Designing a minibinder for a Pasteurellaceae integron-associated effector binding protein

The target is an integron-associated effector binding protein domain-containing protein from Pasteurellaceae.

Target sequence: MKLYPIITKTFDQTATGEDFQQLWQSVELPENSQCYGVYFNYQDNGNRYEFAIATETPNDNAPIVLDDLTWYEKFSTKVEHLGETWDTICRKGKQGLLRRAFTVDFEQYQPDGRVDVFVSIVAHC

Starting binder: HPPPSPSSRRRRRRLIRELRALYREVQALMDELMRRRPDMNANGLYYMFPIIRRAYRRVQRGEATEASLRRAVARARRLIAILRRLLAQ

Folding the sequences together gives this model.
């Protein structure tokens, strides 16, 4: 699966809701494409990363390539609960209950307001 | 394909007016939420804005169908309900 960024920004632990709002307000989404929020290029033990608003519609930007999802944990939620879902993921990661790999994590937005969060986990072989 | 019927044109005009009003309300409620709750993680809510904006731009280009208008109105109403609930907390 290839995800083509429309816009990418580097964030760290000082990122605010306003910073993400500005990105989402600036983007033009292509017709009939599923939208993704992609967290990648993690640095500083996950405290610094790149975030891209992406779709499967090809463009001139380098794609983020996901060959398979074998080593992913899926968290299904709704747009209004996405923040709480990420709080749960982060808490489980810090507690050792979720072995996060910090490769590429992503949000897959559904047409009906559902969101699936895919979190990379440590491969077991 | 056949031209839209008079009743279909009336339904489309009503949906267009409604979407325009809802789009303005979404913008206002999003701005209010960010002013009152700047530390809230609202990424899922931010995503809905470009979806509604895309539907509104289809209206401006004359490309909106009745089906696409109904979907856009429903999404905008859902977002407004969520925003109002969050602002009431």
């Amino acid at each position: 699966m290839k995800l083509y960024p429309i816009i990418t920004k580097t964030f760290d632990q000082t990122a605010t809701g306003e910073d993400f709002q500005q990105l989402w307000q600036s983007v033009e989404l292509p017709e009939n494409s599923q939208c993704y929020g992609v967290y990648f290029n993690y640095q500083d033990n996950g405290n610094r990363y790149e975030f891209a608003i992406a779709t499967e519609t090809p463009n001139d930007n380098a794609p983020i390539v996901l060959d398979d999802l074998t080593w992913y944990e899926k968290f299904s939620t709704k747009v209004e609960h996405l923040g709480e879902t990420w709080d749960t993921i982060c808490r489980k990661g810090k507690q050792g209950l979720l072995r996060r790999a910090f490769t590429v994590d992503f949000e897959q937005y559904q047409p009906d307001g559902r969101v699936d969060v895919f979190v990379s986990i440590v491969a077991h072989c | 394909h056949p031209p839209p019927s008079p009743s279909s044109r009336r339904r489309r005009r009503r949906l267009i007016r409604e979407l325009r009003a809802l789009y303005r309300e979404v913008q206002a409620l999003m701005d209010e939420l960010m002013r009152r709750r700047p530390d809230m993680n609202a990424n899922g809510l931010y995503y809905m804005f470009p979806i509604i904006r895309r539907a509104y731009r289809r209206v401006q280009r004359g490309e909106a169908t009745e089906a696409s208008l109904r979907r856009a109105v429903a999404r905008a109403r859902r977002l407004i309900a969520i925003l109002r609930r969050l602002l009431a907390q």

Every structure and every effect on binding described here is a computed prediction, with no laboratory measurement behind it.

Does phenylalanine in place of Arg54, in the binder's second helix, favour or disfavour binding? Result: it is predicted to do neither, and the starting design stays. Arginine hydrogen-bonds to the backbone of target Pro30 and rests against Glu31. The ring instead lies on target Glu28, Leu29 and Pro30, perhaps making up in packing what it loses in polar contact.

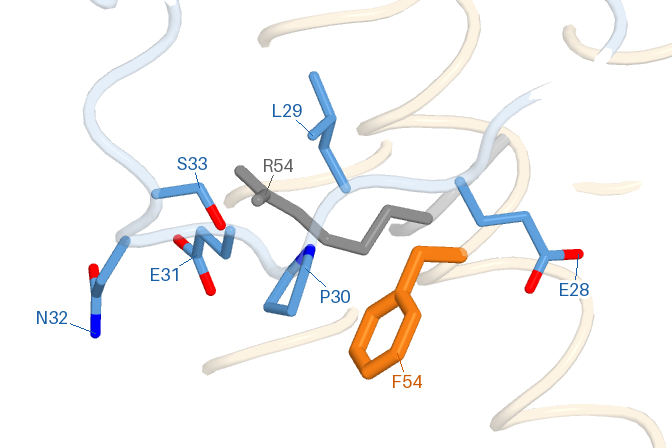
Phenylalanine in place of Arg54 near target Glu28 to Glu31, with the old side chain gray, the new one orange and target residues blue. Here and below, any dashes link polar atoms that lie close in one sampled model; a bond that most other predictions lack is treated as absent in the text.

How does binding respond to valine in place of Met34, in the first helix? Result: predicted binding improves greatly, making this the best design so far. Valine keeps methionine's contacts with target Gly17 and Gln21 and adds Glu18. Binder Asp31 gains a hydrogen bond to target Gln21, and binder Arg53 a salt bridge to Glu28. The shorter side chain may let the helix settle more snugly.

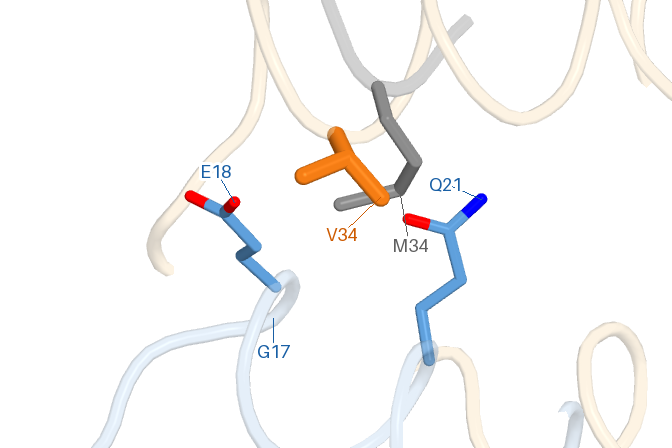
Valine in place of Met34, with target Gly17, Glu18 and Gln21.

Are methionine in place of Asn43 and phenylalanine in place of Arg57, both in the second helix, deleterious to binding? Result: yes, severely so in the model, and both are dropped. Asparagine hydrogen-bonds to target Tyr39 and touches Phe20, whereas methionine leans toward Leu82, Gly83 and Trp86. Phe57 gives up arginine's salt bridge to target Glu28 and finds no lasting partner. Either polar loss could be responsible.

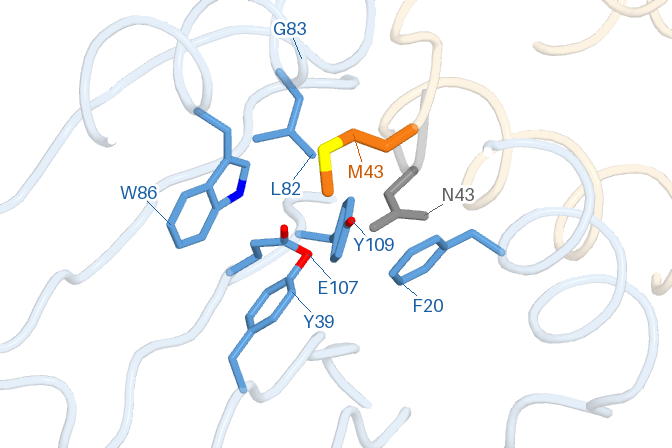
Methionine in place of Asn43, with target residues including Phe20, Tyr39, Leu82 and Trp86.

Do tryptophan in place of Tyr46 and asparagine in place of Arg54, both in the second helix, favour or disfavour binding? Result: they are predicted to disfavour it, and neither is kept. Tryptophan retains tyrosine's packing on target Phe20, Gln21 and Trp24 but loses Gly17. Asparagine still bonds to the backbone of target Leu29, but lacks arginine's current links to Pro30 and Glu31. An oversized ring or a shortened reach could each explain the decline.

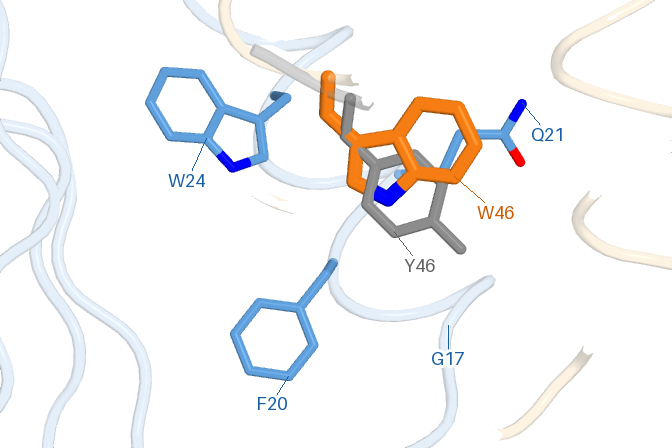
Tryptophan in place of Tyr46, with target Gly17, Phe20, Gln21 and Trp24.

What is the binding outcome of leucine in place of Gly44, in the second helix? Result: predicted binding is badly impaired, and glycine stays. Glycine only grazes target Val79, Leu82 and Tyr109, and with leucine the model cannot place the binder reliably. The likely reason is that the helix passes too close to the target here to fit a bulky side chain.

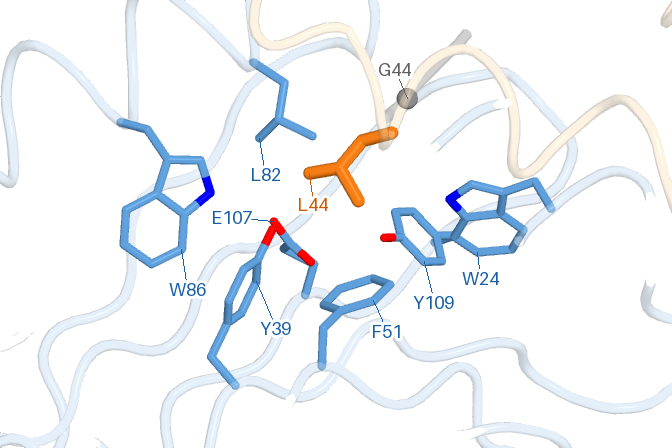
Leucine in place of Gly44, with target residues including Trp24, Leu82 and Tyr109.

Are asparagine in place of Asp31, in the first helix, and serine in place of Phe49, in the second, deleterious? Result: no, the pair is predicted to be neutral and is not adopted. Asparagine preserves the hydrogen bond to target Gln21, which needs no charge. Serine loses phenylalanine's packing on target Gln25, suggesting that this contact contributes little.

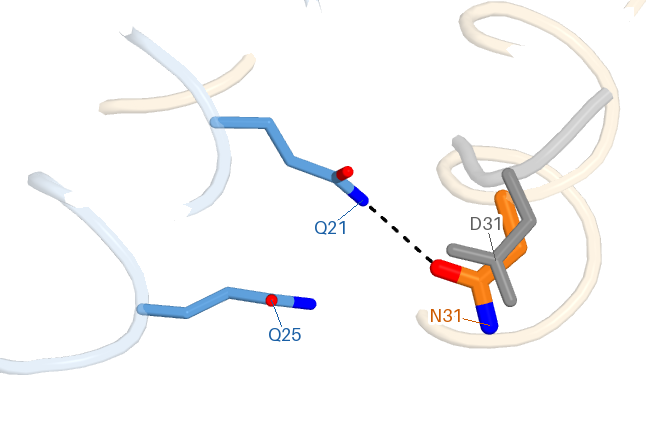
Asparagine in place of Asp31, with target Gln21 and Gln25.

Does histidine in place of Val34, in the first helix, favour or disfavour binding? Result: the prediction strongly disfavours it, so valine remains. Histidine touches target Gly17 and hydrogen-bonds to Gln21, but loses Glu18. Binder Asp31 lets go of target Gln21, and the backbone bond between binder Pro38 and target Gly17 disappears. As with methionine, a larger side chain seems to fit less well.

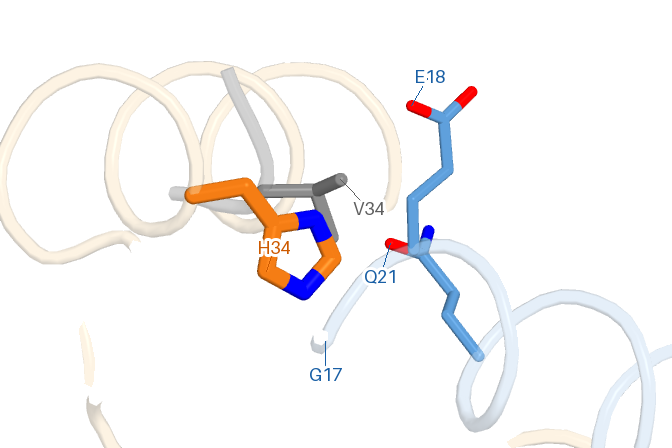
Histidine in place of Val34, with target Gly17, Glu18 and Gln21.

How does binding fare with asparagine in place of Arg53, in the second helix? Result: modelled binding is impaired, and arginine is retained. Arginine bonds to the backbone of target Gln25 and Val27 and forms a salt bridge with Glu28. Asparagine merely brushes Val27, probably because it is too short. Binder Arg61 picks up target Glu28, apparently without making good the loss.

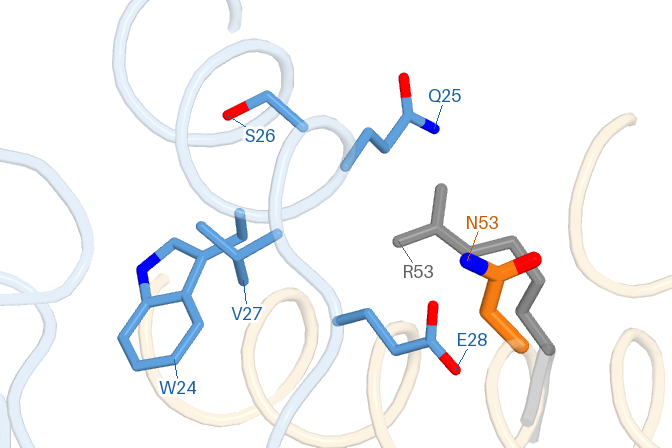
Asparagine in place of Arg53, with target Trp24 to Glu28.

Are phenylalanine in place of Tyr47 and glutamine in place of Arg53, both in the second helix, deleterious? Result: no, they are neutral in the model, and neither is carried forward. Phenylalanine keeps tyrosine's packing on target Trp24, Cys35 and Tyr109 and adds Gln110. Glutamine loses arginine's hydrogen bonds and salt bridge, only skimming target Gln25 and Val27. Its extra length over asparagine may help, or Phe47 may compensate, but those bonds are evidently not always needed.

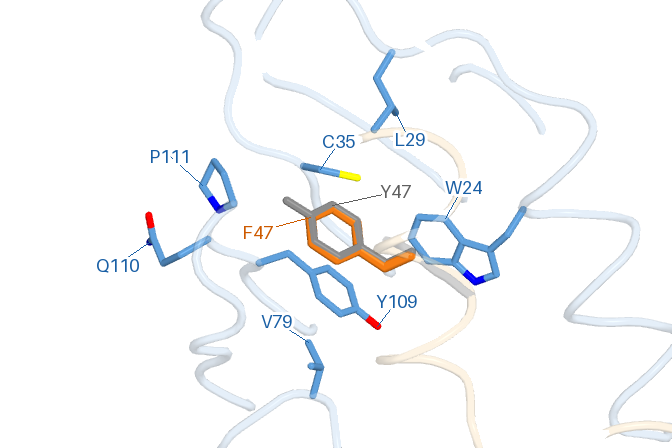
Phenylalanine in place of Tyr47, with target residues including Trp24, Cys35, Tyr109 and Gln110.

Do valine in place of Pro38, in the loop after the first helix, and tyrosine in place of Ile82, in the third helix, favour or disfavour binding? Result: they are expected to disfavour it heavily, and both are discarded. Proline's backbone bond to target Gly17 and isoleucine's packing on target Glu80 vanish, and neither newcomer holds a contact. Proline's rigidity may shape the loop, though the two effects cannot be separated.

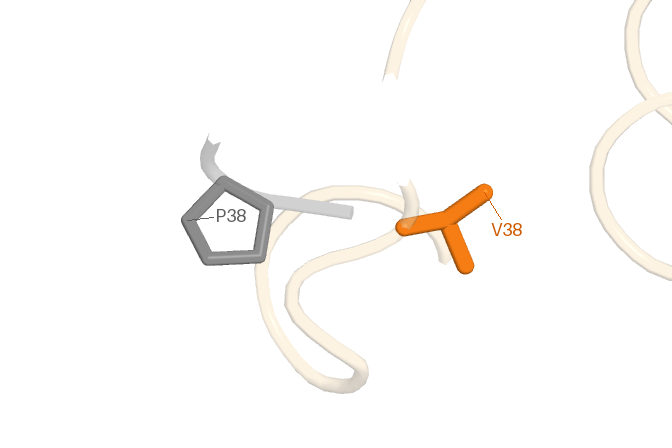
Valine in place of Pro38, with the old binder laid onto the new pose and no target residue near enough to draw.

What happens to binding with isoleucine in place of Phe49 and glutamine in place of Arg54, both in the second helix? Result: predicted binding improves, and this becomes the best design so far. Isoleucine packs on target Gln25 as phenylalanine does. Glutamine gives up the Glu31 salt bridge but keeps the backbone bond to target Leu29 and lies against Glu28 and Leu29. Binder Arg85 also gains a salt bridge to target Glu80. Neither substitution can take sole credit.

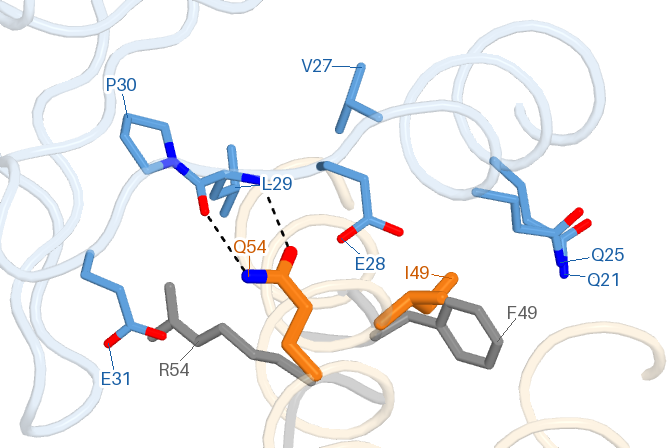
Glutamine in place of Arg54 and isoleucine in place of Phe49, with target residues including Gln25, Glu28, Leu29 and Glu31.

Is phenylalanine in place of Tyr46, in the second helix, deleterious? Result: no, it is predicted to be advantageous, and it joins the best design so far. Both rings pack on target Gly17, Phe20, Gln21 and Trp24, so the contacts do not explain the gain. Possibly tyrosine's hydroxyl, which has no steady hydrogen bond to the target by this round, is costly to bury.

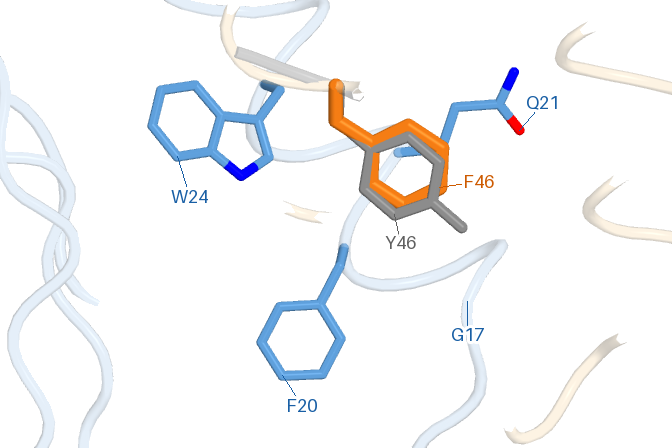
Phenylalanine in place of Tyr46, with target Gly17, Phe20, Gln21 and Trp24.

Do leucine in place of Met30, in the first helix, and phenylalanine in place of Tyr47, in the second, favour or disfavour binding? Result: neither, according to the model, so both are left out. Leucine, like methionine, hardly reaches target Gln21. Phenylalanine extends the ring's contacts from target Trp24 and Tyr109 to Leu29, Cys35, Gln110 and Pro111. More contacts need not mean a better design.

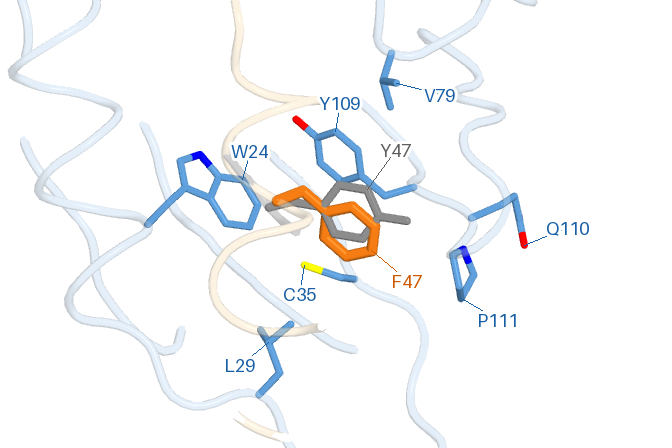
Phenylalanine in place of Tyr47, with target residues including Trp24, Leu29, Tyr109 and Pro111.

How is binding affected by glutamine in place of Pro50 and glycine in place of Val59, both in the second helix? Result: computed binding improves, and both enter the best design so far. Proline packs on target Trp24, Val27 and Leu29, while glutamine keeps Leu29 and hydrogen-bonds to the Val27 backbone. Binder Asn43 also gains packing on target Phe51 and Tyr109. Position 59 has no stable target contact either way. The new bond and the removal of a mid-helix proline are plausible causes, but glutamine is not tested alone.

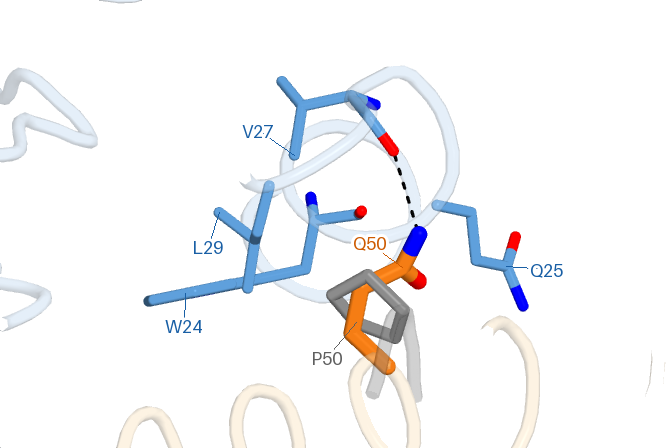
Glutamine in place of Pro50, with target Trp24, Gln25, Val27 and Leu29.

Is isoleucine in place of Asn43, in the second helix, deleterious? Result: yes, it is predicted to be, and asparagine stays. Asparagine now hydrogen-bonds to target Trp24 and Tyr39 while nestling against Phe51 and Tyr109. Isoleucine cannot make these bonds and touches Phe20 and Leu82 instead. Despite its aromatic lining, this pocket appears to want a polar partner.

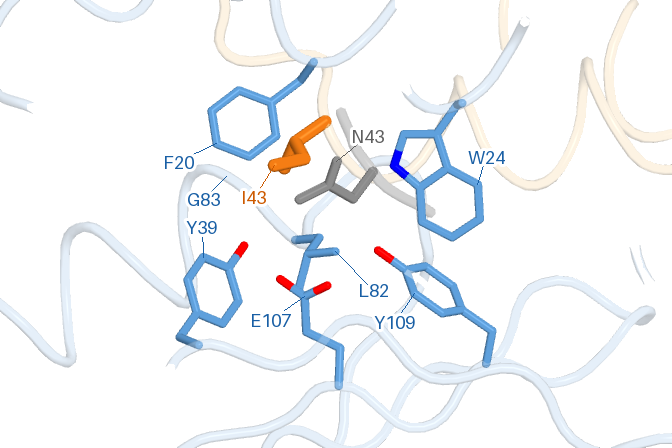
Isoleucine in place of Asn43, with target residues including Phe20, Trp24, Tyr39 and Leu82.

Do glutamine in place of Met30, in the first helix, and leucine in place of Phe46, in the second, favour or disfavour binding? Result: they are predicted to do neither and are not kept. Position 30 stays at the fringe of target Gln21. Leucine covers target Phe20, Gln21 and Trp24 just as phenylalanine does, suggesting that this patch needs hydrophobic cover but not necessarily a ring.

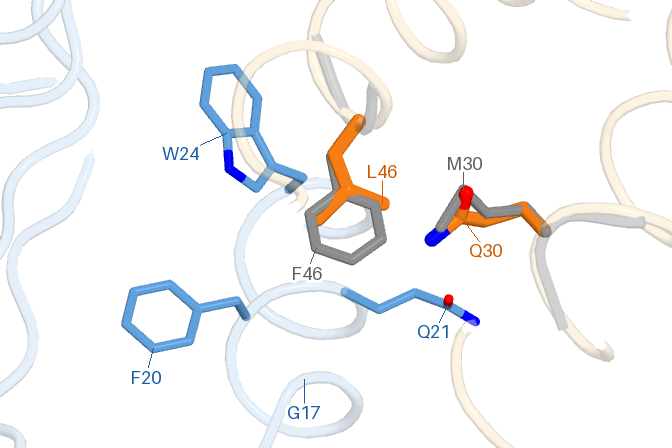
Leucine in place of Phe46 and glutamine in place of Met30, with target Gly17, Phe20, Gln21 and Trp24.

What does histidine in place of Asp31, in the first helix, do to binding? Result: predicted binding is essentially unchanged, and aspartate remains. The hydrogen bond to target Gln21 is lost, while binder Arg75 and Arg78 gain contacts with target Pro111 and Asp112. The bond may be minor, or those gains may offset it.

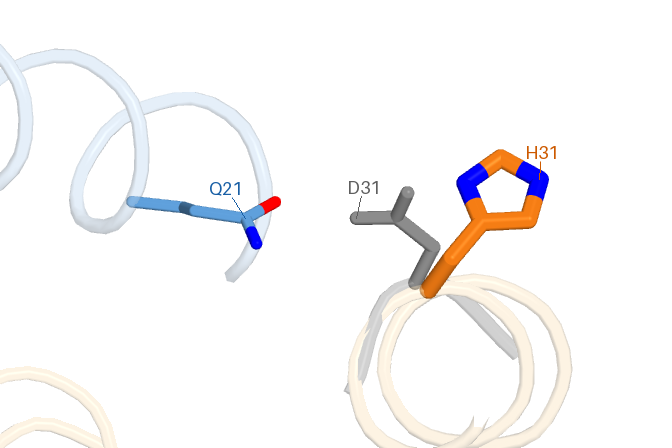
Histidine in place of Asp31, with target Gln21.

Are alanine in place of Asn43 and serine in place of Ile51, both in the second helix, deleterious? Result: yes, markedly so in the model, and both are dropped. Alanine still touches target Trp24 and Tyr109 but cannot supply asparagine's hydrogen bonds to Trp24 and Tyr39. Serine scarcely reaches target Pro111, where isoleucine packs. The decline fits the other replacements of Asn43, although serine may share the blame.

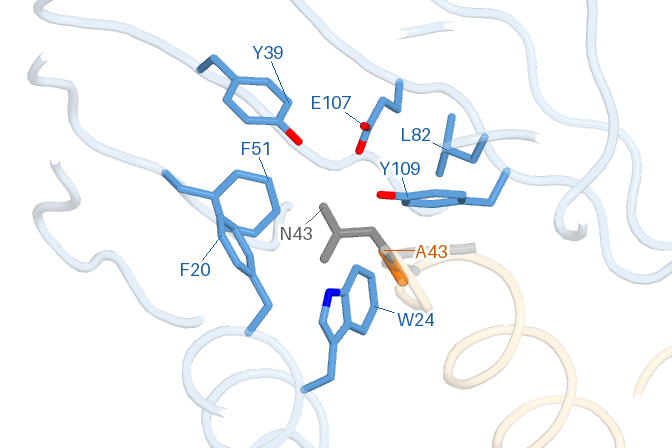
Alanine in place of Asn43, with target residues including Trp24, Tyr39, Phe51 and Tyr109.

The best design overall carries Val34, Phe46, Ile49, Gln50, Gln54 and Gly59. It is predicted to bind far better than the starting design, with a confidently modelled interface.

Final binder: HPPPSPSSRRRRRRLIRELRALYREVQALMDELVRRRPDMNANGLFYMIQIIRQAYRRGQRGEATEASLRRAVARARRLIAILRRLLAQ

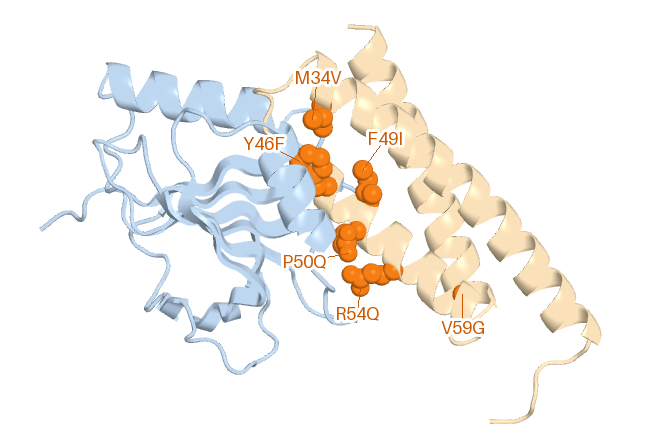
The final complex, with the target pale blue, the binder pale orange and the side chains that differ from the start as orange spheres.

The predictions favour a binder whose second helix carries most of the interface. At its heart are Asn43, hydrogen-bonded to target Trp24 and Tyr39, and Gly44, which leaves room for a close approach. Position 46 does best with phenylalanine or leucine over target Phe20 and Trp24, and position 47 takes either tyrosine or phenylalanine against target Trp24 and Tyr109. Further along, the favoured design uses glutamines at 50 and 54 to bond to the backbone of target Val27 and Leu29, with Arg53 reaching the backbone of Gln25.

On the flanks, the predictions favour a compact valine at 34 against target Gly17 and Glu18. They also support keeping Pro38, Ile51 and Ile82, although these are only ever changed alongside another residue. Binder positions 30, 31 and 49 look tolerant. The choices to avoid, as modelled, are larger side chains at 34 or 44, nonpolar ones at 43, and asparagine at 53.